Researcher: The target is a DUF2147 domain-containing protein from an unclassified Helicobacter, possibly just one domain of it. The site is mostly strands and loops, and the binder is a 63-residue minibinder.

Target sequence: MQGDVKSCLSTQPSATGCLSGFYKVPNFLIFKGGYVYVLVHEGRIFAYGVENLDKSPAGKDPHNPIKSLRERSDKGTIFLKDLKILGMNLRDGFSYNFQNGSTYYTKGKILDSGDLELSFALDSMHILGKSFVWERLSDEQASALGLQKLDNETALKTLVR

Starting binder: MVRVELPLEVAVDFLEELGYTVRFRDSGAADAILDGEARFVLSPLYYDEDGRAIRFLLQRARQ

Backbone model:
Amino acid sequence: MQGDVKSCLSTQPSATGCLSGFYKVPNFLIFKGGYVYVLVHEGRIFAYGVENLDKSPAGKDPHNPIKSLRERSDKGTIFLKDLKILGMNLRDGFSYNFQNGSTYYTKGKILDSGDLELSFALDSMHILGKSFVWERLSDEQASALGLQKLDNETALKTLVR
Amino acid sequence: MVRVELPLEVAVDFLEELGYTVRFRDSGAADAILDGEARFVLSPLYYDEDGRAIRFLLQRARQ
Repeated sequence: MQGDVKSCLSTQPSATGCLSGFYKVPNFLIFKGGYVYVLVHEGRIFAYGVENLDKSPAGKDPHNPIKSLRERSDKGTIFLKDLKILGMNLRDGFSYNFQNGSTYYTKGKILDSGDLELSFALDSMHILGKSFVWERLSDEQASALGLQKLDNETALKTLVR
Repeated sequence: MVRVELPLEVAVDFLEELGYTVRFRDSGAADAILDGEARFVLSPLYYDEDGRAIRFLLQRARQ
């Protein structure tokens, strides 16, 4: 599956089985790295954090512009949303950064390895943006790390307008 | 077209990570400089009760 994601996408209409899973996110710019779970819902990618790379405890959301949301956990809360899947291209998504309370434009592409190359930008044209790679974990790798996902419905209930 | 409203520290941190140098003018605005040229300008947009700018508009520098 991981080494042939293009073939998987051509045979699976929803891309759910091809892209859903755990990914390793390095520390990058203003984003704190970690392990994330990626889910596909209605042709769009969503993701939430599972565990910090350094095993530190989950944080809160103190920088959120909405005061009532500031006590929510930064784990199990969708931060990447609405990233549209168009073949091997990923478009028109948004990423919230718990570290500073800002939302960034997100686009990218699915690499032949099954990894995701994502661009995060201040502007919709990605002129002020930079790319990095989310490394796809195999089921064996995720199991060895003890990573656990939420039910998709539970995760999706964390979406805010 | 780049036209973004955001807190100053977010803009400066991101711009510096992208390789820009940020230089403040006496007015309180700032230039984002890359390869020796001002490419973007940060302009104060909203102020708090103490007169301190709390949000800035980021947009392309004029010629």

How do they meet?

Modeller: The structures and binding effects here all come from prediction rather than measurement. Binder F14, in the first helix, lies against target I30, Y104, A121, L122 and G129. Binder L15, L18, Y20, F40 and L58 gather around target L128, while binder L6, in the first strand, touches target L122.

Researcher: Take a binder mutant with L to I at position 6, E to W at 17 and L to Y at 18.

Modeller: It is a far poorer predicted binder, with no reliable pose. The original residues touch target L122, L29, and L128 with K130, respectively. Two bulky rings may crowd the helix face.

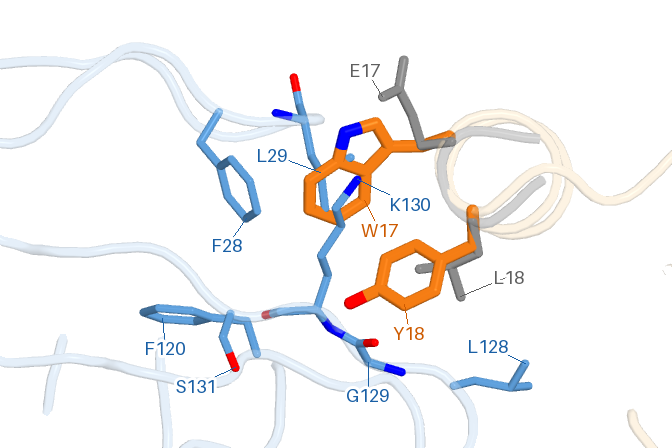
E to W at 17 and L to Y at 18, overlaid on the parent pose, with old side chains gray, new ones orange and target residues, including L29, L128 and K130, blue. Only one of the repeated predictions is pictured each time, with dashes for its possible hydrogen bonds; a bond that most other predictions lack is treated as absent in the text.

Researcher: What about L to E at position 6, F to Y at 14 and L to R at 15?

Modeller: These are predicted to diminish binding sharply, leaving the placement uncertain. Charges replace leucines that touch target L122 and L128, which may suit those nonpolar surfaces badly.

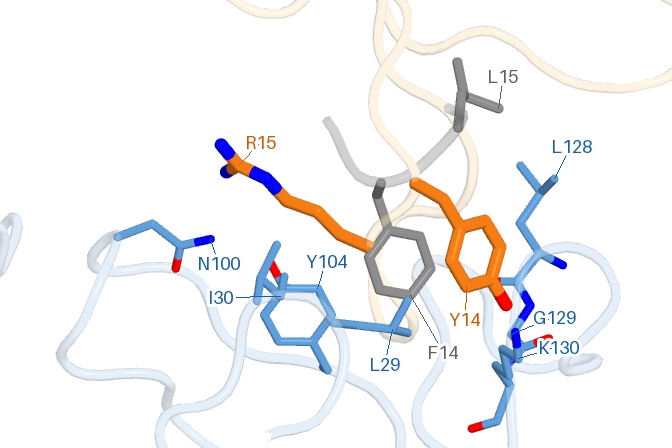
F to Y at 14 and L to R at 15, overlaid on the parent pose near target I30, Y104 and L128.

Researcher: And V to E at position 10, A to L at 11 and L to F at 58?

Modeller: Predicted binding is much poorer, without a dependable pose. Binder V10 rests on target N100 and binder L58 on target L128, while A11 has no consistent contact. All three side chains grow, so crowding is possible.

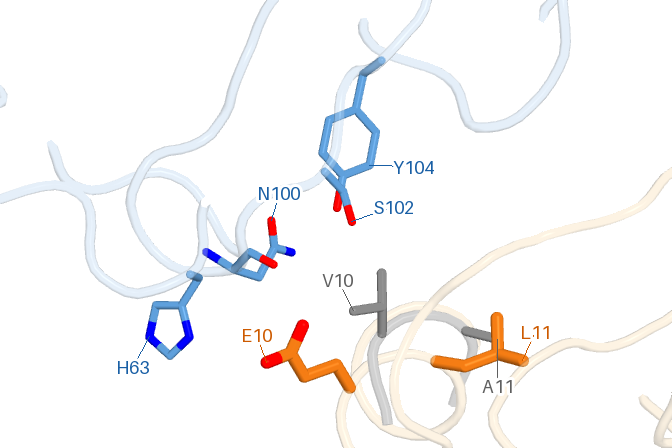
V to E at 10 and A to L at 11, overlaid on the parent pose near target N100 and S102.

Researcher: How about L to R at position 6, R to Y at 55 and F to H at 56?

Modeller: This mutant is a far better predicted binder and becomes the parent sequence. Binder R6 keeps the contact with target L122 and adds hydrogen bonds to the backbone of target T103 and L122. Arginine plausibly suits the spot by combining a packable stem with a polar tip. Binder D50 gains a salt bridge to target R70, while binder L58 leaves target L128. Positions 55 and 56 make no consistent contact before or after, but could contribute indirectly.

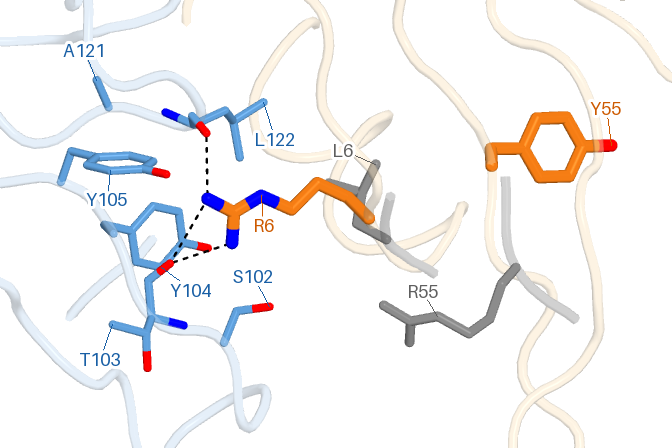
L to R at 6 and R to Y at 55, with target T103, Y104 and L122.

Researcher: From that parent, what of F to I at position 14, E to D at 17 and F to I at 40?

Modeller: They are predicted to diminish binding greatly, and no clear pose emerges. Both interface rings go, including the one on target L128. In this parent, binder E17 touches target F28 and L29 and forms a salt bridge with target K130, which the shorter aspartate may struggle to reach.

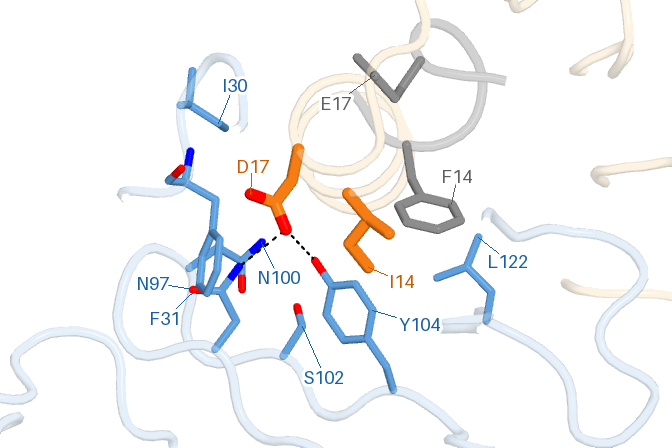
F to I at 14 and E to D at 17, with target I30, Y104 and L122.

Researcher: Suppose we take R to H at position 6, E to R at 17 and L to V at 57.

Modeller: That gives a far poorer predicted binder with no trustworthy placement. Histidine may miss R6's backbone partners, and arginine at 17 could repel target K130. Binder L57 only grazes target L122 and L128 in the parent.

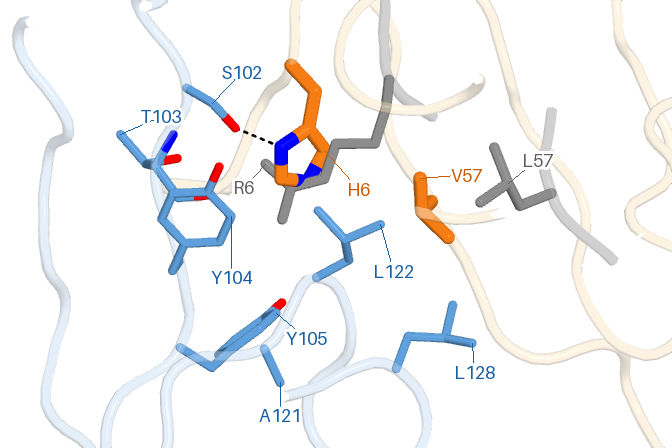
R to H at 6 and L to V at 57, with target T103, L122 and L128.

Researcher: What happens with A to V at position 11, F to L at 14 and Y to L at 20?

Modeller: The mutant is a much poorer predicted binder. Binder L14 picks up target L128 but loses target Y104 and A121, and binder L18 and L20 no longer hold target L128. Position 11 still just brushes target L122. Binder V4 and V10 gain contact with that residue, and binder E17 with target I30, but this apparently cannot replace the two rings.

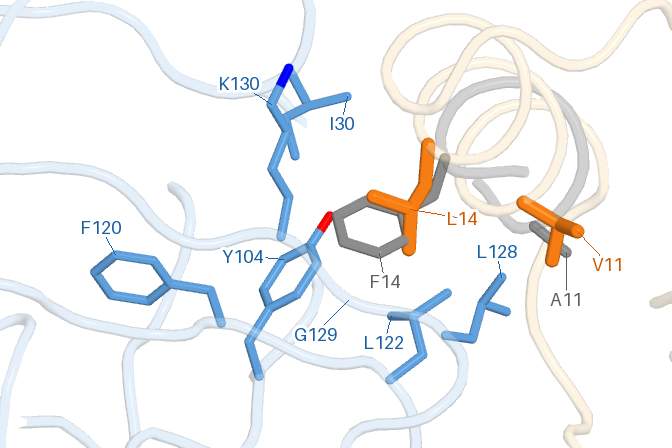
F to L at 14 and A to V at 11, with target I30, Y104 and L122.

Researcher: And R to Y at position 6, F to Y at 14 and F to L at 40?

Modeller: Together they are predicted to diminish binding severely. Binder Y6 retains the backbone hydrogen bonds and adds target S102, and binder L40 still touches target L128. Binder Y14 trades target A121 and G129 for F31 and hydrogen bonds to the backbone of target F120 and K130. These contacts don't explain the decline, though burying a hydroxyl might be costly.

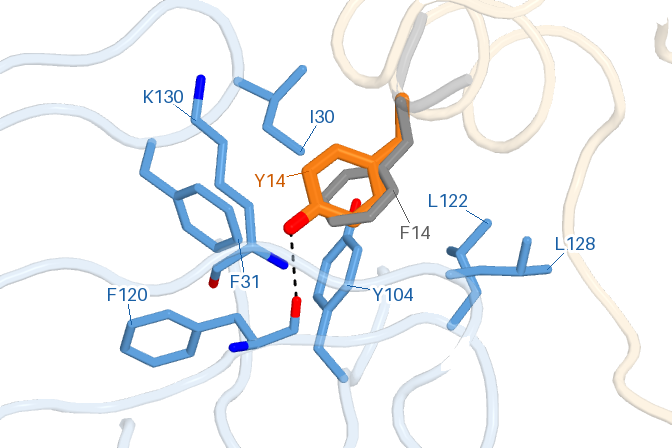
F to Y at 14, with target F31, F120 and K130.

Researcher: Consider A to V at position 11, F to I at 14 and L to Y at 15.

Modeller: Predicted binding is far poorer, with the pose unresolved. Branched isoleucine may not fill the space F14 occupies, while larger neighbours could crowd target L122 and L128.

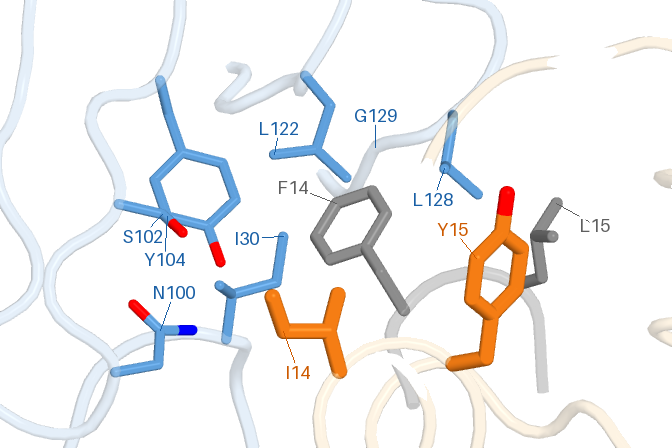
F to I at 14 and L to Y at 15, with target I30, L122 and L128.

Researcher: What about M to L at position 1, R to L at 6 and E to D at 9?

Modeller: It is a poorer predicted binder. Leucine at 6 touches target L122 but lacks the backbone hydrogen bonds, the likeliest cause. Position 1 still skims target M125, position 9 stays clear of the target, and binder L57 gains contact with target L128.

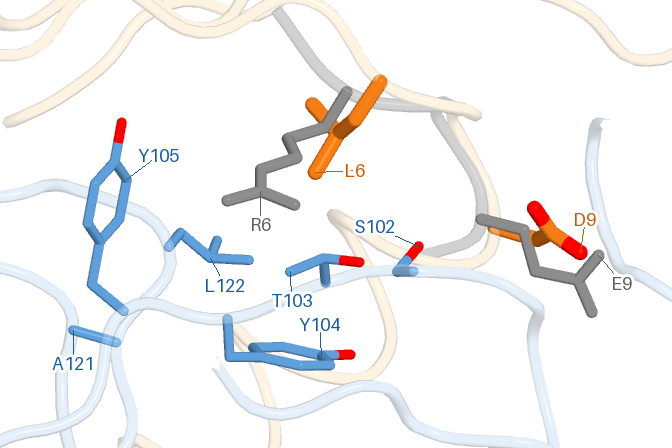
R to L at 6 and E to D at 9, with target T103 and L122.

Researcher: How do V to L at position 4, F to G at 14 and E to I at 49 fare?

Modeller: They are predicted to diminish binding heavily, with no credible pose. Glycine removes the broadly packed ring and may loosen the helix. In the parent, binder V4 touches target D123 and binder E49 has no lasting contact.

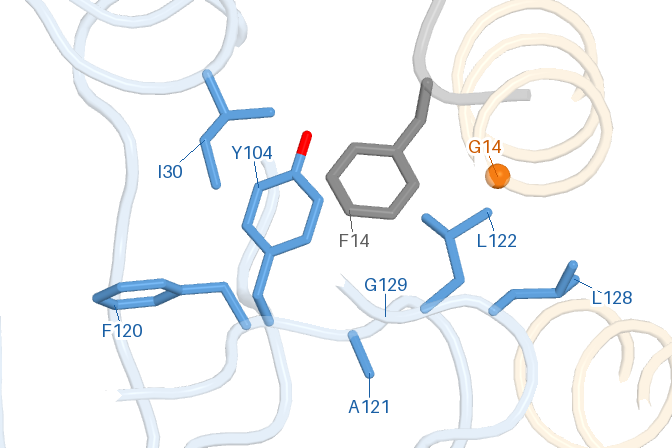
F to G at 14, overlaid on the parent pose near target I30, Y104 and L122.

Researcher: And E to K at position 17, D to N at 50 and R to E at 52?

Modeller: A far poorer predicted binder results, its placement uncertain. The acids that pair with target K130 and R70 both disappear, so lost charge pairing is a reasonable suspect. Binder R52 had only grazed target H63 and N100.

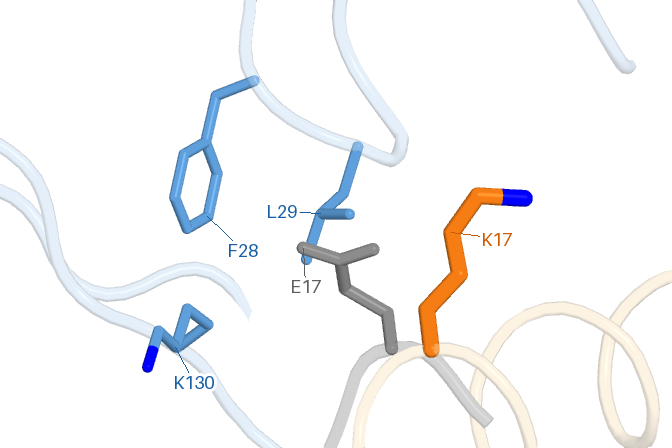
E to K at 17, with target F28, L29 and K130.

Researcher: What of Y to H at position 20, E to L at 49 and R to L at 52?

Modeller: This mutant is a much poorer predicted binder and has no dependable pose. Histidine may cover target L128 less well than tyrosine. The other two positions have little target contact, so the cause remains unclear.

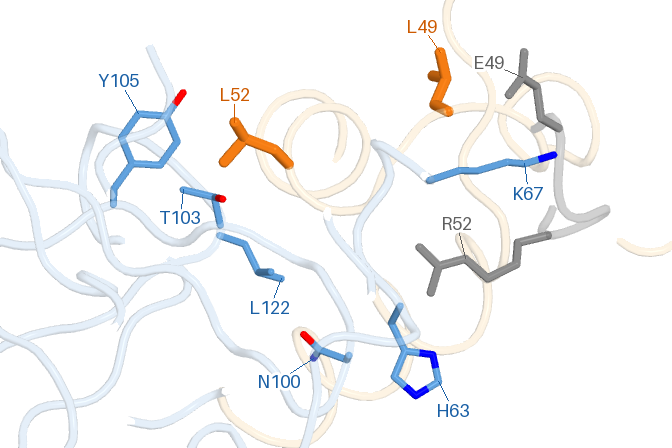
R to L at 52 and E to L at 49, overlaid on the parent pose near target H63, K67 and N100.

Researcher: Take V to A at position 4, V to A at 10 and E to K at 17.

Modeller: These are predicted to diminish binding greatly, and the binder shifts. The alanines lose target D123 and S102, respectively, and binder K17 keeps target L29 but loses F28 and the K130 salt bridge. Binder V2 leaves target D123 and I127, and binder R6 loses its bond to target T103. New helix contacts with target L122 and G129 apparently fail to compensate.

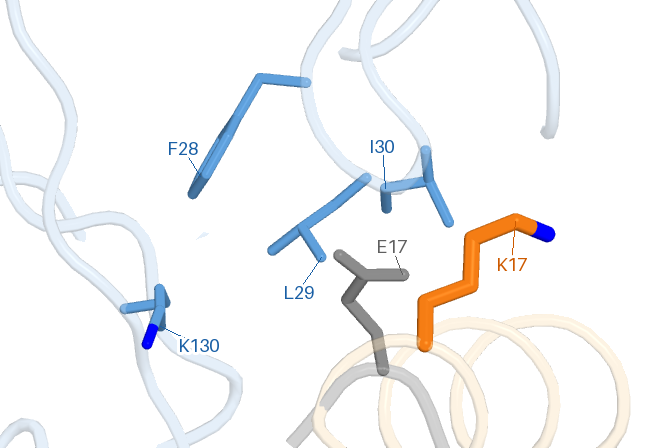
E to K at 17, with target L29, I30 and K130.

Researcher: How about R to F at position 6, A to N at 11 and R to T at 52?

Modeller: Predicted binding is far poorer, and no clear placement emerges. Phenylalanine's side chain cannot donate hydrogen bonds to the target backbone, and asparagine brings polarity close to nonpolar target L122. Either might matter.

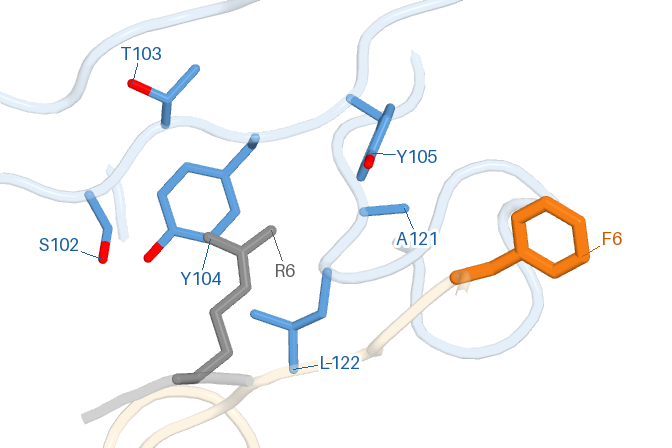
R to F at 6, overlaid on the parent pose near target T103 and L122.

Researcher: And M to L at position 1, R to L at 6 and I to Y at 54?

Modeller: The combination is predicted to diminish binding. Again position 6 loses its backbone hydrogen bonds, and binder L57 gains target L128. Position 54 makes no consistent contact either way. The repeat supports a role for R6, although both mutants also alter position 1.

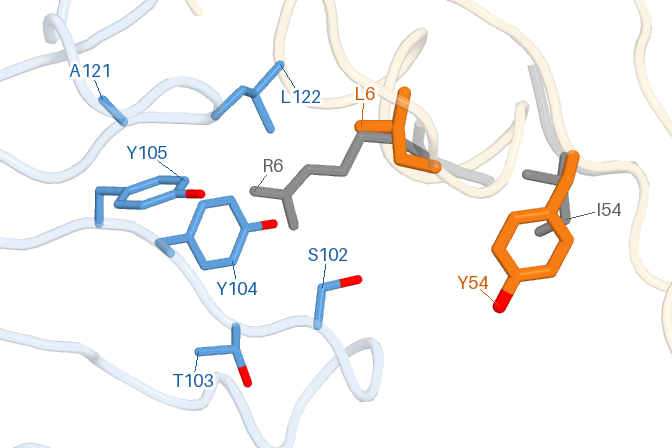
R to L at 6 and I to Y at 54, with target T103 and L122.

Researcher: What about E to R at position 16, R to D at 25 and L to I at 58?

Modeller: These are predicted to boost binding, and the mutant becomes the parent sequence. None of the three has a consistent target contact before or after, so contacts don't explain the gain. An effect on the binder's own fold or charge distribution is conceivable.

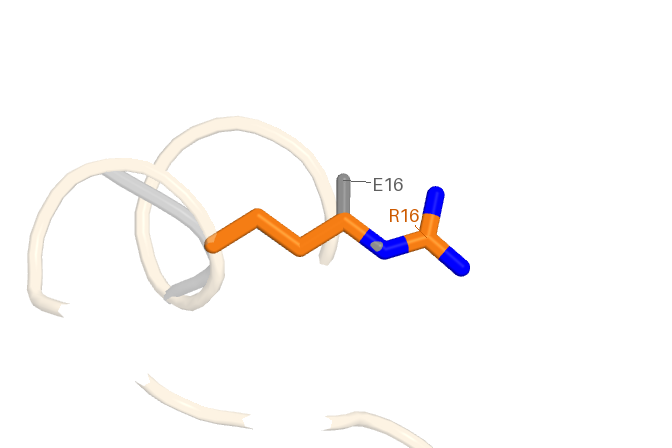
E to R at 16, with no target residue near enough to draw.

Researcher: On that parent, what of R to Q at position 6, L to K at 15 and E to M at 49?

Modeller: It is a far poorer predicted binder, lacking a reliable pose. Glutamine may fall short of R6's backbone partners, and lysine puts charge where leucine met target L128. Binder E49 only brushes target K67 in this parent.

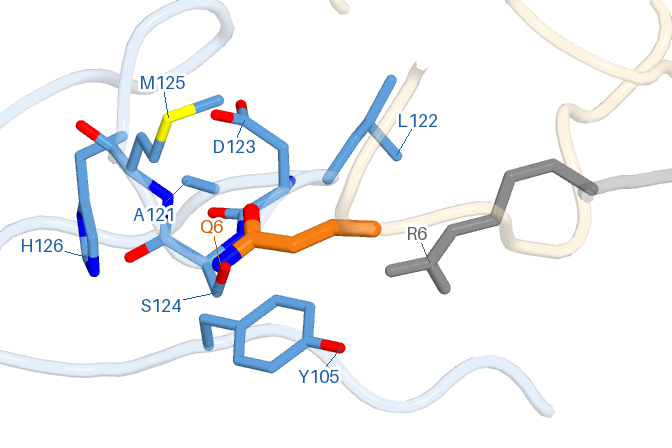
R to Q at 6, overlaid on the parent pose near target Y105, L122 and D123.

Researcher: Which design comes out best overall?

Modeller: The current parent, a far better predicted binder than the start, with a confidently modelled interface. It carries L to R at position 6, E to R at 16, R to D at 25, R to Y at 55, F to H at 56 and L to I at 58.

Final binder: MVRVERPLEVAVDFLRELGYTVRFDDSGAADAILDGEARFVLSPLYYDEDGRAIYHLIQRARQ

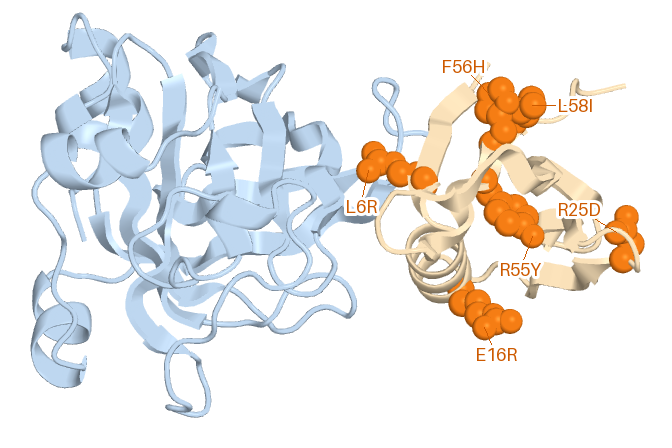
The final complex, with the target pale blue, the binder pale orange and side chains that differ from the start as orange spheres.

Researcher: What does this target want from a binder?

Modeller: The predictions favor phenylalanine at binder position 14, among target I30, Y104, A121, L122 and G129, and arginine at 6, bonded to the backbone of target T103 and L122. They favor nonpolar or aromatic side chains at binder 15, 18, 20 and 40 around target L128, valines at 2, 4 and 10, and acids at 17 and 50 facing target K130 and R70.

They disfavor replacing binder F14, returning position 6 to leucine, putting positive charge at 15 or 17, and enlarging position 11. Every mutant combines mutations, so each single-position preference remains an inference.